# Reading the interface between a minibinder and a DUF38 protein

The target is a DUF38 domain-containing protein from Caenorhabditis, possibly just one domain of it. The binder is a helical protein of 63 residues.

Target sequence: MSDFYVTLVSNAQSTSSISNFDTHLPATLHFDREFEVGLTSIIYPTTHDLISNLPEEDGGYENEFIIWFKRKPLKCKIRNCTFTSSTELVEILNYTAGVFVDKDQNTTNTKLDIFGYEPMFKIILIKPHANISRVQLSARLAYFLGHDRDIKHLPMLGKYSTFSGSDLMYVYSENMVEPQIISHMKVPILKVINMNTGSGTNVEQTFTKPVYVRVRPTYLSRIGIQIKNDRDHFIPFNSGKVVVVLHFRPVKISFDG

Starting binder: GLDEELEKMIKKVKKDNKENWELFQRLKKQYDKFDEEDKKEAKKFIKEIFEEFLEQQKKEKEQ

Structure prediction before any mutation:
């Protein structure tokens, strides 16, 4: 058996999700020698939320923050969203805070300006406000804002330049790939990919130098693909499909040494 | 060329609060990298943040 390509599409068969799908091959592959597999390209839709209602390790949710309004905690919840700039994120947070202040105070059209973006310094500010003394962030929001999770002193400037909308995508195949070392773990990973943000368009990434990993089974009748973030959650694609192109090849046998 | 005004502001913050001093040190570091035209806008921003800091500090003392 020589090298060959397999293309997998998340919606080709009845599967569980866009980011977690199984493909039953038309014929069982028999590896009569050692083979390796590499991810040569991927197409994914930019329909994933950068902030969603996923749980965090400490028991909170990604899409929550607390403002201490008139010295009382007011929990604010943004809807699942993506954004393409720090300005857009700041607008979402200010709007959401205003909505929850309105609900709490029985008012309308409250306009808050407690989050700001300074483009010259590429930082996000948390600004003083007459009625707001403290802000607490989810870990996910703290990451995108460049702040600690608990801001007790205002004004506060972000610790680092904000990153506008890139995330990591971990592509696994639990039933096919020999576990590889990532940091302190051994996991059946094909590739870690830097995801682009977008407006729902498809992104294609082609890898000119694929990383090849050993194929574990001798017989392969089904290929499972799992696509997760750095917190081990399936990436929540809202629509579209994922396409992966796999390259299978025999492992070269060296007799040089 | 950092302006004497910015140095005075930073020195004043250093005495009162270490955390805020580190904040203004980071701003000064970035300020020093700007060209002269951008420095005008950057200095304006730093002054605005410094004034907000002083106003907030005044409120905390009154309580």
């Amino acid at each position: 058996m020589s090298d060959f390509y397999v293309t997998l599409v998340s919606n080709a068969q009845s599967t569980s999700s866009i980011s977690n799908f199984d493909t039953h091959l038309p014929a069982t592959l028999h590896f009569d020698r050692e083979f390796e597999v590499g991810l040569t390209s991927i197409i994914y839709p930019t329909t994933h939320d950068l902030i969603s209602n996923l749980p965090e390790e400490d028991g909170g949710y990604e899409n929550e923050f607390i403002i201490w309004f008139k010295r009382k905690p007011l929990k604010c919840k943004i809807r699942n969203c993506t954004f393409t700039s720090s300005t857009e994120l700041v607008e979402i947070l200010n709007y959401t805070a205003g909505v929850f202040v309105d609900k709490d105070q029985n008012t309308t059209n409250t306009k808050l300006d407690i989050f700001g973006y300074e483009p010259m310094f590429k930082i996000i500010l948390i600004k003083p406000h007459a009625n707001i003394s403290r802000v607490q962030l989810s870990a996910r929001l703290a990451y995108f804002l460049g702040h600690d999770r608990d801001i007790k002193h205002l004004p506060m400037l972000g610790k680092y330049s904000t990153f506008s909308g890139s995330d990591l995508m971990y592509v696994y195949s639990e039933n096919m790939v020999e576990p590889q070392i990532i940091s302190h773990m051994k996991v059946p990973i094909l590739k870690v990919i830097n995801m682009n943000t977008g407006s729902g368009t498809n992104v294609e990434q082609t890898f000119t130098k694929p990383v090849y990993v050993r194929v574990r089974p001798t017989y392969l009748s089904r290929i499972g693909i799992q696509i997760k973030n750095d917190r081990d959650h399936f990436i929540p694609f809202n629509s579209g499909k994922v396409v992966v192109v796999l390259h299978f090849r025999p492992v070269k046998i060296s007799f040089d040494g | 060329g950092l302006d004497e005004e910015l140095e005075k502001m930073i020195k004043k913050v250093k005495k009162d609060n270490k955390e805020n001093w580190e904040l203004f040190q980071r701003l000064k570091k970035q300020y020093d990298k700007f060209d002269e035209e951008d420095k005008k806008e950057a200095k304006k921003f730093i002054k605005e943040i410094f004034e907000e800091f002083l106003e907030q500090q005044k409120k905390e003392k009154e309580q």

The site spans strand residues E118, I123 and L125 and loop residues M120, F121, K127, P128 and H153 through K159. Residues numbered above 63 belong to the target, and the rest to the binder. All structures and binding effects here are computed and would need testing by experiment. Each variant is compared with its parent, the best design so far.

## 1. R26→A + L27→F + F45→L + I46→V

In helix 2, R26 hydrogen-bonds to the G158 backbone and touches K159, while L27 meets F121 and L157. In helix 3, F45 covers E118, F121 and L125, and I46 touches F121. Is the variant a better, worse or equivalent binder?

Far worse, by prediction, with no reliable placement on the target. Removing a hydrogen-bond donor while reshaping the packing around F121 may be too disruptive.

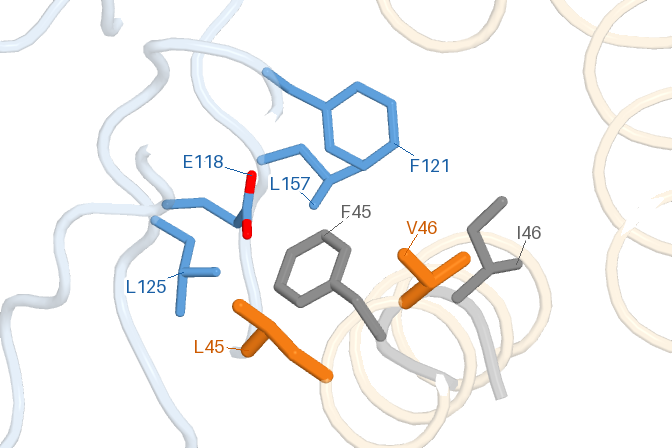
F45→L + I46→V near E118, F121, L125 and L157, with old side chains gray, new ones orange and target residues blue. The close-ups each come from a single predicted structure, whose polar contacts are dashed; the text follows the consensus of the predictions, so the two can differ.

## 2. E52→L

E52, in helix 3, rests against P128. How does leucine rate here?

Beneficial, the prediction says, and this becomes the parent. L52 keeps P128 and adds P155. Proline rings are nonpolar, so they probably suit leucine better than a charged carboxylate.

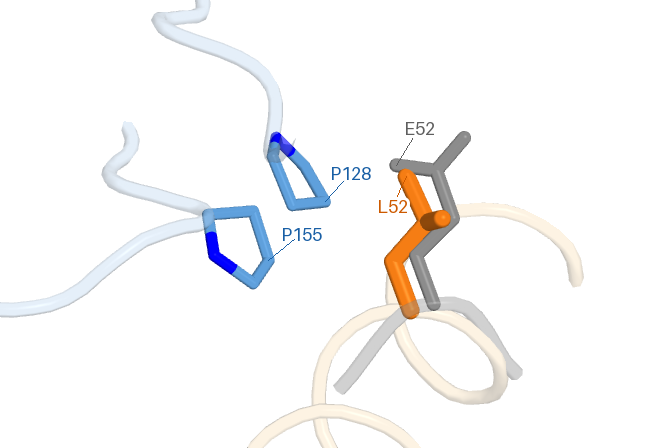
E52→L beside P128 and P155.

## 3. L23→A + F34→L + L52→E + Q56→F

L23 in helix 2 touches L157, and loop residue F34 covers M120 and F121. In helix 3, L52 meets P128 and P155, and Q56 meets L154 and P155. Does the variant lose affinity?

No, predicted affinity is about the same, and the parent stays. A23 and E52 keep their positions' partners, while L34 only grazes M120. F56 lies against S133, H153 and L154, and N20 gains a hydrogen bond to the P155 backbone. These gains may offset the thinner contact around M120.

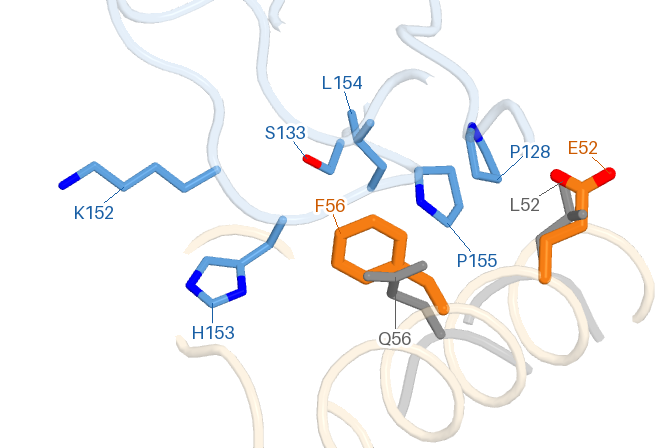
Q56→F + L52→E near P128, H153, L154 and P155.

## 4. E19→R

E19, in helix 2, has no lasting target contact. Is the charge reversal better, worse or equivalent?

Equivalent in the prediction, so the parent stays. R19 reaches H153, but R26 stops resting on K159, apparently leaving little net gain.

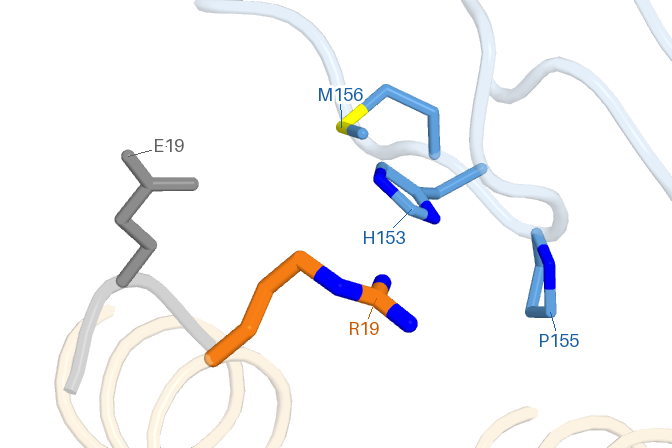
E19→R near H153, P155 and M156.

## 5. L23→T + L27→A + A42→I + L52→V

L23 and L27 share L157, L27 also meets F121, A42 in helix 3 faces M120 and F121, and L52 touches the prolines. How does this set rate?

Very harmful by prediction, with no dependable docking. Shortening the leucines could leave gaps, while isoleucine could crowd the space that alanine fills.

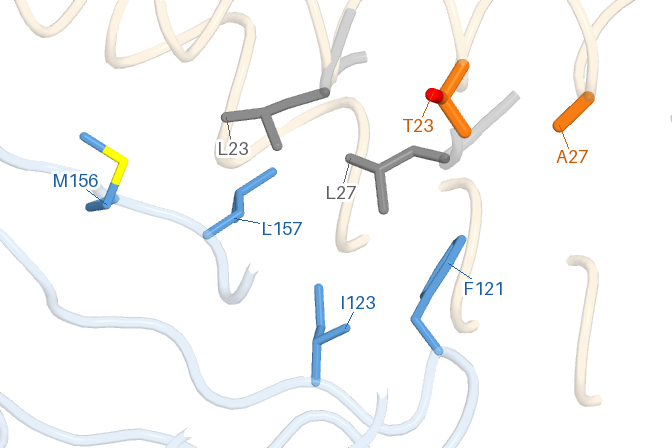
L23→T + L27→A, laid onto the parent's pose, near F121, I123 and L157.

## 6. R26→W + L27→F + L52→I + Q63→W

R26 bonds to the G158 and K159 backbone, L27 meets F121 and L157, and L52 meets the prolines. Terminal Q63 grazes the target's R71. Is affinity lost?

Yes, the predicted loss is large, and the binding mode is uncertain. Bulky rings at 26 and 27 may fit poorly, and tryptophan cannot reproduce arginine's spread of hydrogen-bond donors.

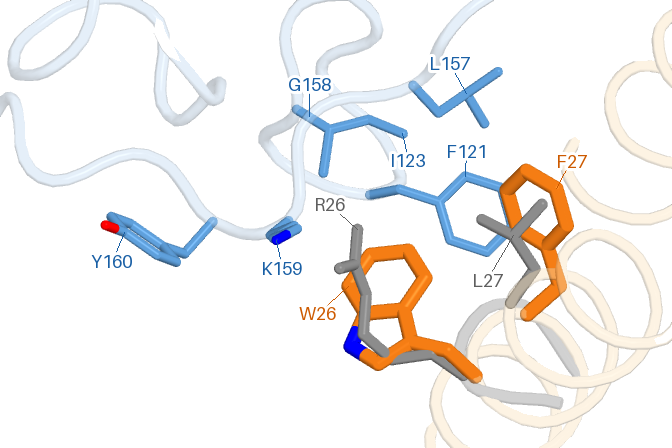
R26→W + L27→F near F121, L157, G158 and K159.

## 7. R26→W + Q30→K + F34→Y + Q56→V

R26 holds the target backbone, Q30 in helix 2 touches F121, F34 covers M120 and F121, and Q56 meets L154 and P155. Better, worse or equivalent?

Far worse in the model, which finds no trustworthy arrangement. Losing R26 is again a suspect, though the edits cannot be separated.

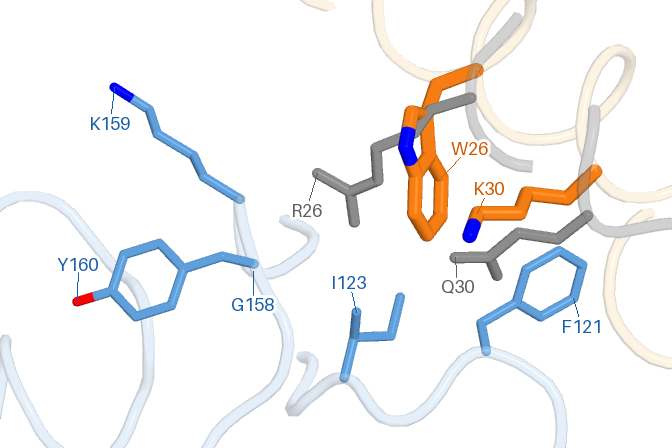
R26→W + Q30→K near F121, G158 and K159.

## 8. E19→R + L23→Q + Q30→V + D38→E

E19 has no steady partner, L23 touches L157, Q30 touches F121, and D38 in helix 3 meets M120. How does the combination rate?

Strongly beneficial by prediction, and all four edits carry forward. Q23 keeps touching L157 and hydrogen-bonds to its backbone, R19 bonds to H153, and V30 and E38 retain the old partners. R26 trades its G158 bond for one to L157, and Q56 gains one to the L154 backbone.

A loop can leave backbone groups exposed, so supplying polar partners plausibly helps. Since E19→R alone was neutral, the gain seems to need at least one of the other edits.

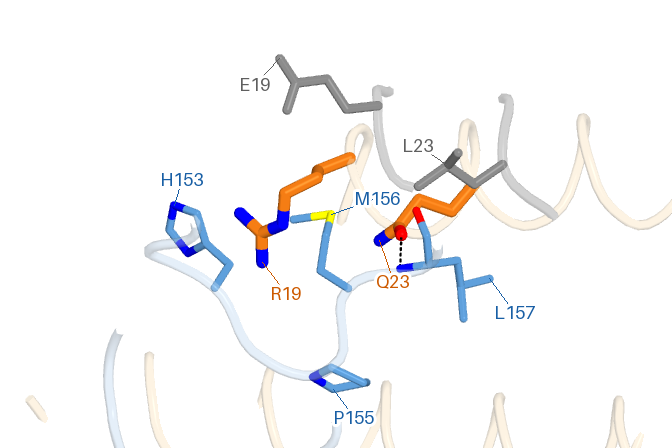
L23→Q + E19→R near H153, P155, M156 and L157.

## 9. R19→A + F34→Y + E38→F + Q56→F

R19 bonds to H153 and Q56 to the L154 backbone, while F34 and E38 meet M120. Does affinity fall?

Yes, sharply in the prediction, leaving no credible docked structure. Neither alanine nor phenylalanine can make those side-chain hydrogen bonds. Q56→F was tolerated in variant 3, but that parent lacked the L154 bond.

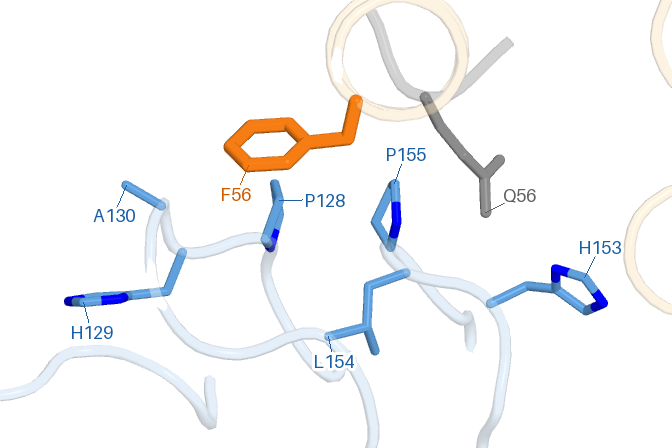
Q56→F near P128, H153, L154 and P155.

## 10. Q23→N + L27→I + L52→F + F53→Y

Q23 bonds to L157, which L27 and helix 3's F53 also touch, and L52 meets the prolines. Better, worse or equivalent?

Predicted to be far worse. N23 keeps the bond and F52 adds K127, but I27 and Y53 both lose L157. R19 leaves H153 for a salt bridge with D148, and R26 loses its L157 bond. A looser hold on L157 may outweigh the additions.

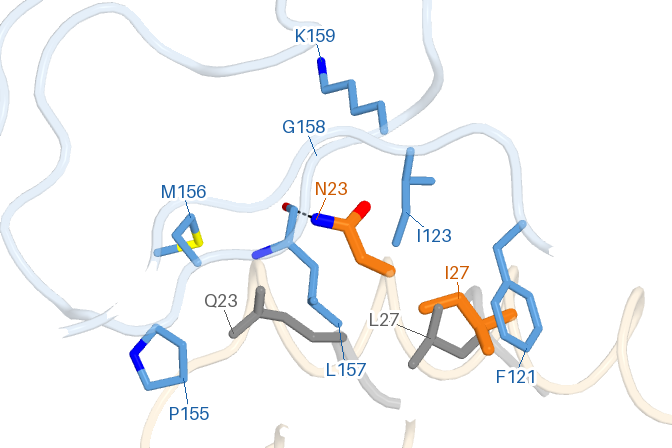
Q23→N + L27→I near F121, I123 and L157.

## 11. R19→W + V30→A + I49→L + Q56→V

R19 bonds to H153, V30 touches F121, I49 in helix 3 touches L157, and Q56 bonds to L154. How do these edits rate?

Harmful, according to the prediction. W19 lies against H153 and M156, A30 keeps F121, L49 adds L125, and V56 meets the prolines. The hydrogen bonds from 19 and 56 are gone, and nonpolar contact apparently fails to compensate.

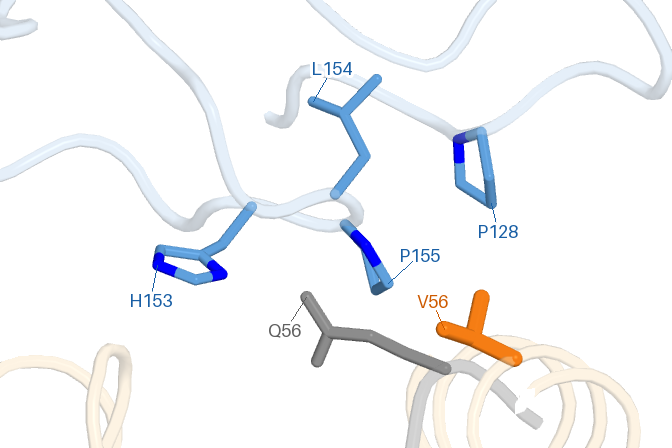
Q56→V near P128, L154 and P155.

## 12. R19→N + Y31→E + F45→L + E60→M

R19 and helix 3's E60 both bond to H153. Y31 in helix 2 brushes F121, and F45 spans E118, F121, I123 and L125. Does the variant lose affinity?

Yes, a large loss is predicted, with no convincing placement. Replacing both H153 partners while shrinking F45 could weaken both ends of the site.

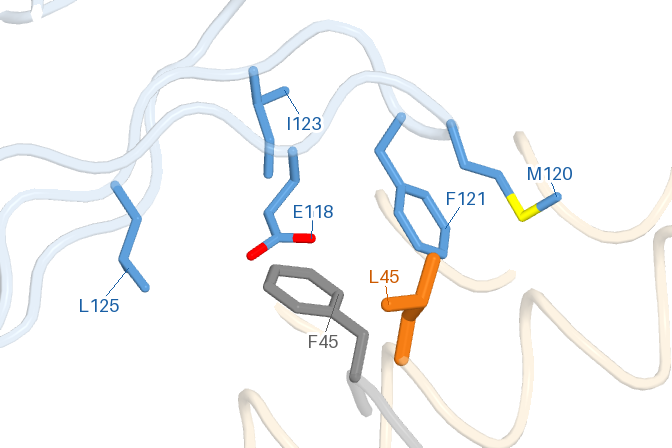
F45→L near E118, F121, I123 and L125.

## 13. Q23→E

Q23 touches L157 and hydrogen-bonds to its backbone. Is glutamate better, worse or equivalent?

Worse, by prediction. E23 keeps the contact but loses the bond, although R26 gains bonds to G158 and K159. Glutamate has nearly glutamine's shape but lacks its amide NH₂, suggesting that the backbone here favors a donor over a negative charge.

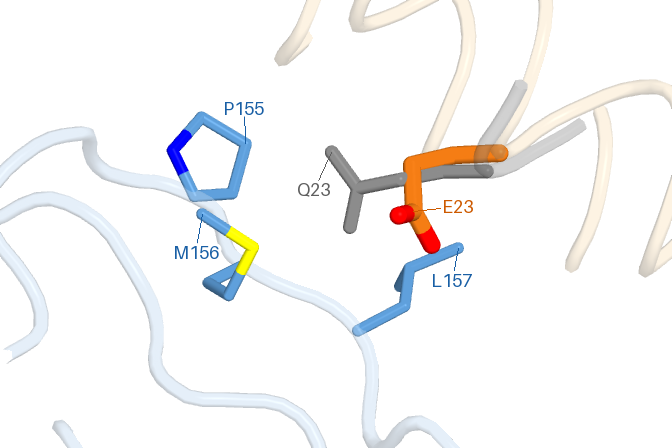
Q23→E beside P155, M156 and L157.

## 14. I46→P

I46 leans on F121 from within helix 3. How does proline rate?

Very harmful in the model, with no reliable bound structure. Proline lacks the backbone NH that a helix needs, so it probably distorts the helix carrying much of the interface.

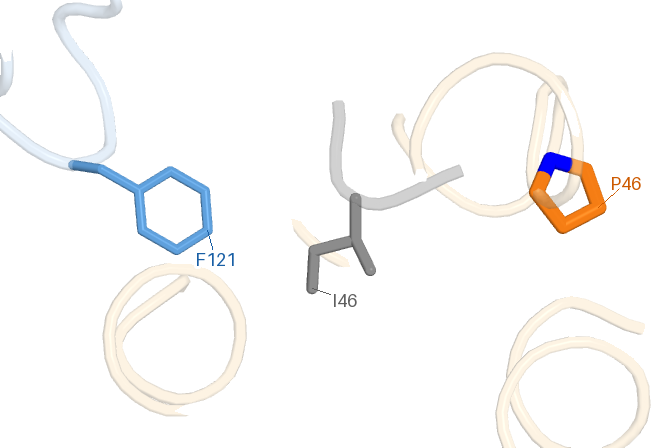
I46→P, laid onto the parent's pose, beside F121.

## 15. F34→V + E41→D + F45→L + K59→S

F34 and helix 3's E41 meet M120, F45 spans the strand residues and F121, and K59 has no steady partner. Is affinity lost?

Yes, predicted affinity drops greatly. V34 and D41 make only glancing contact, L45 loses I123 and L125, and S59 remains unengaged. Q56 also loses its L154 bond. The shorter side chains seem unable to fill the interface.

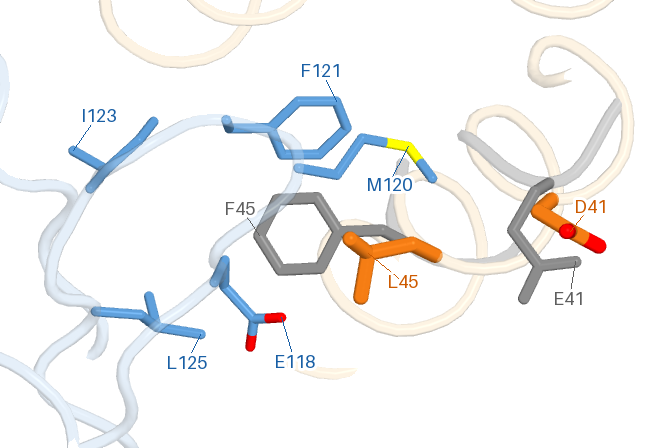
F45→L + E41→D near M120, F121, I123 and L125.

## 16. N17→S + F34→Y + D35→N + I49→V

Loop residues N17 and D35 have no lasting contacts. F34 covers M120 and F121, and I49 touches L157. Better, worse or equivalent?

Better by prediction, and this becomes the parent. Y34 gives up F121 but hydrogen-bonds to the M120 backbone, V49 keeps L157, and S17 and N35 stay unengaged. F45 reaches L157, R26 regains G158, and E48 forms a salt bridge with K127, while R19 loses its H153 bond.

Tyrosine's hydroxyl may contribute, but no variant isolates it. Its presence here suggests that other edits drove the losses in variants 7 and 9.

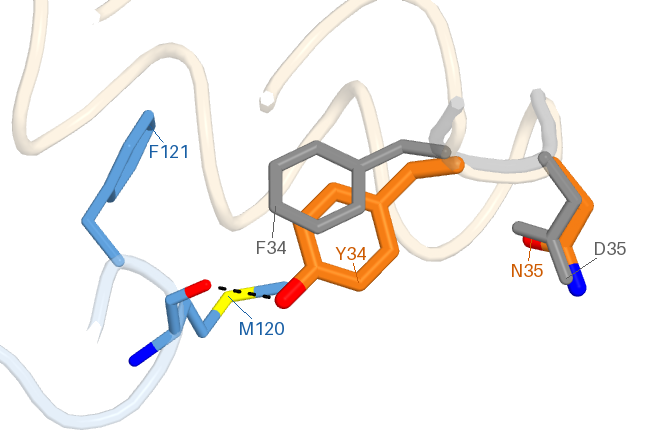
F34→Y + D35→N near M120 and F121.

## 17. Q23→M + R26→K + Y34→Q + L52→F

Q23, R26 and Y34 all hydrogen-bond to the target backbone, and L52 meets the prolines. How does this set rate?

Very harmful, the model indicates. M23 and Q34 keep contact without their bonds, K26 merely skims K159, and the E48 salt bridge disappears. F52 adds L125 and K127, which apparently cannot repay the polar losses.

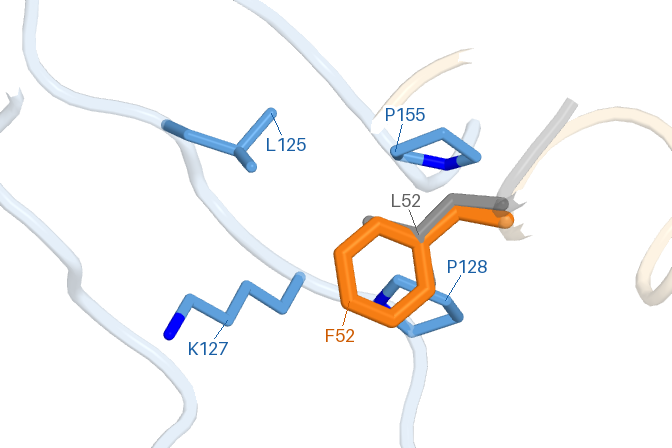
L52→F near L125, K127, P128 and P155.

## 18. R26→F + L27→I + L52→I + F53→R

R26 bonds to L157 and G158, L27 bridges F121 and L157, L52 meets both prolines, and F53 touches P155. Does affinity fall?

Yes, steeply in the prediction, and the binder shifts position. F26 meets I123 and Y160, I27 loses L157, I52 loses P128, and R53 adds H153. Losing R26's backbone bonds may help explain the movement.

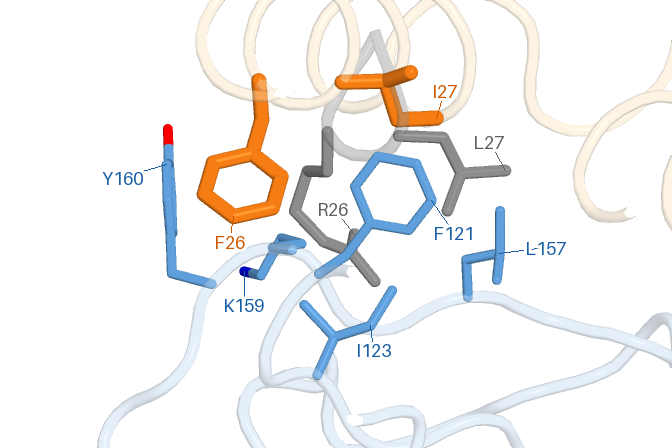
R26→F + L27→I near F121, I123, L157 and Y160, with the parent laid onto the new pose.

## What this target wants from a binder

The best design is variant 16, which has a confidently modelled interface and is predicted to bind far better than the start. It carries N17→S + E19→R + L23→Q + Q30→V + F34→Y + D35→N + D38→E + I49→V + E52→L.

Final binder: GLDEELEKMIKKVKKDSKRNWEQFQRLKKVYDKYNEEEKKEAKKFIKEVFELFLEQQKKEKEQ

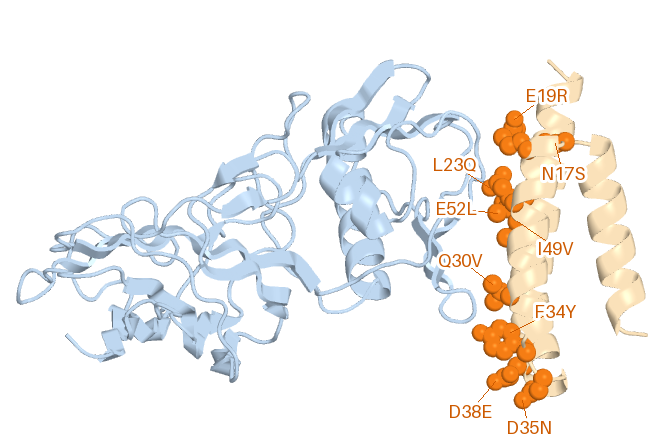
The final complex, with the target pale blue, the binder pale orange and side chains that differ from the start as orange spheres.

The predictions favor a nonpolar center: L27 between F121 and L157, a broad aromatic F45 across the strand residues, and V30, A42, I46 and V49 around them. Leucine at 52 suits P128 and P155, with F53 alongside.

Around that center, they favor side chains that hydrogen-bond to the target's loop backbone: Q23 to L157, R26 to L157 and G158, Y34 to M120, and Q56 to L154. R19 against H153 and E48 paired with K127 complete the rim.

Single edits support leucine over glutamate at 52, glutamine over glutamate at 23, and keeping proline out of position 46. The other lessons come from combined edits and are less certain. Every variant that replaced R26, L27 or F45 was predicted to be far worse, so the predictions favor keeping these residues and avoiding trades of backbone hydrogen bonds for nonpolar bulk.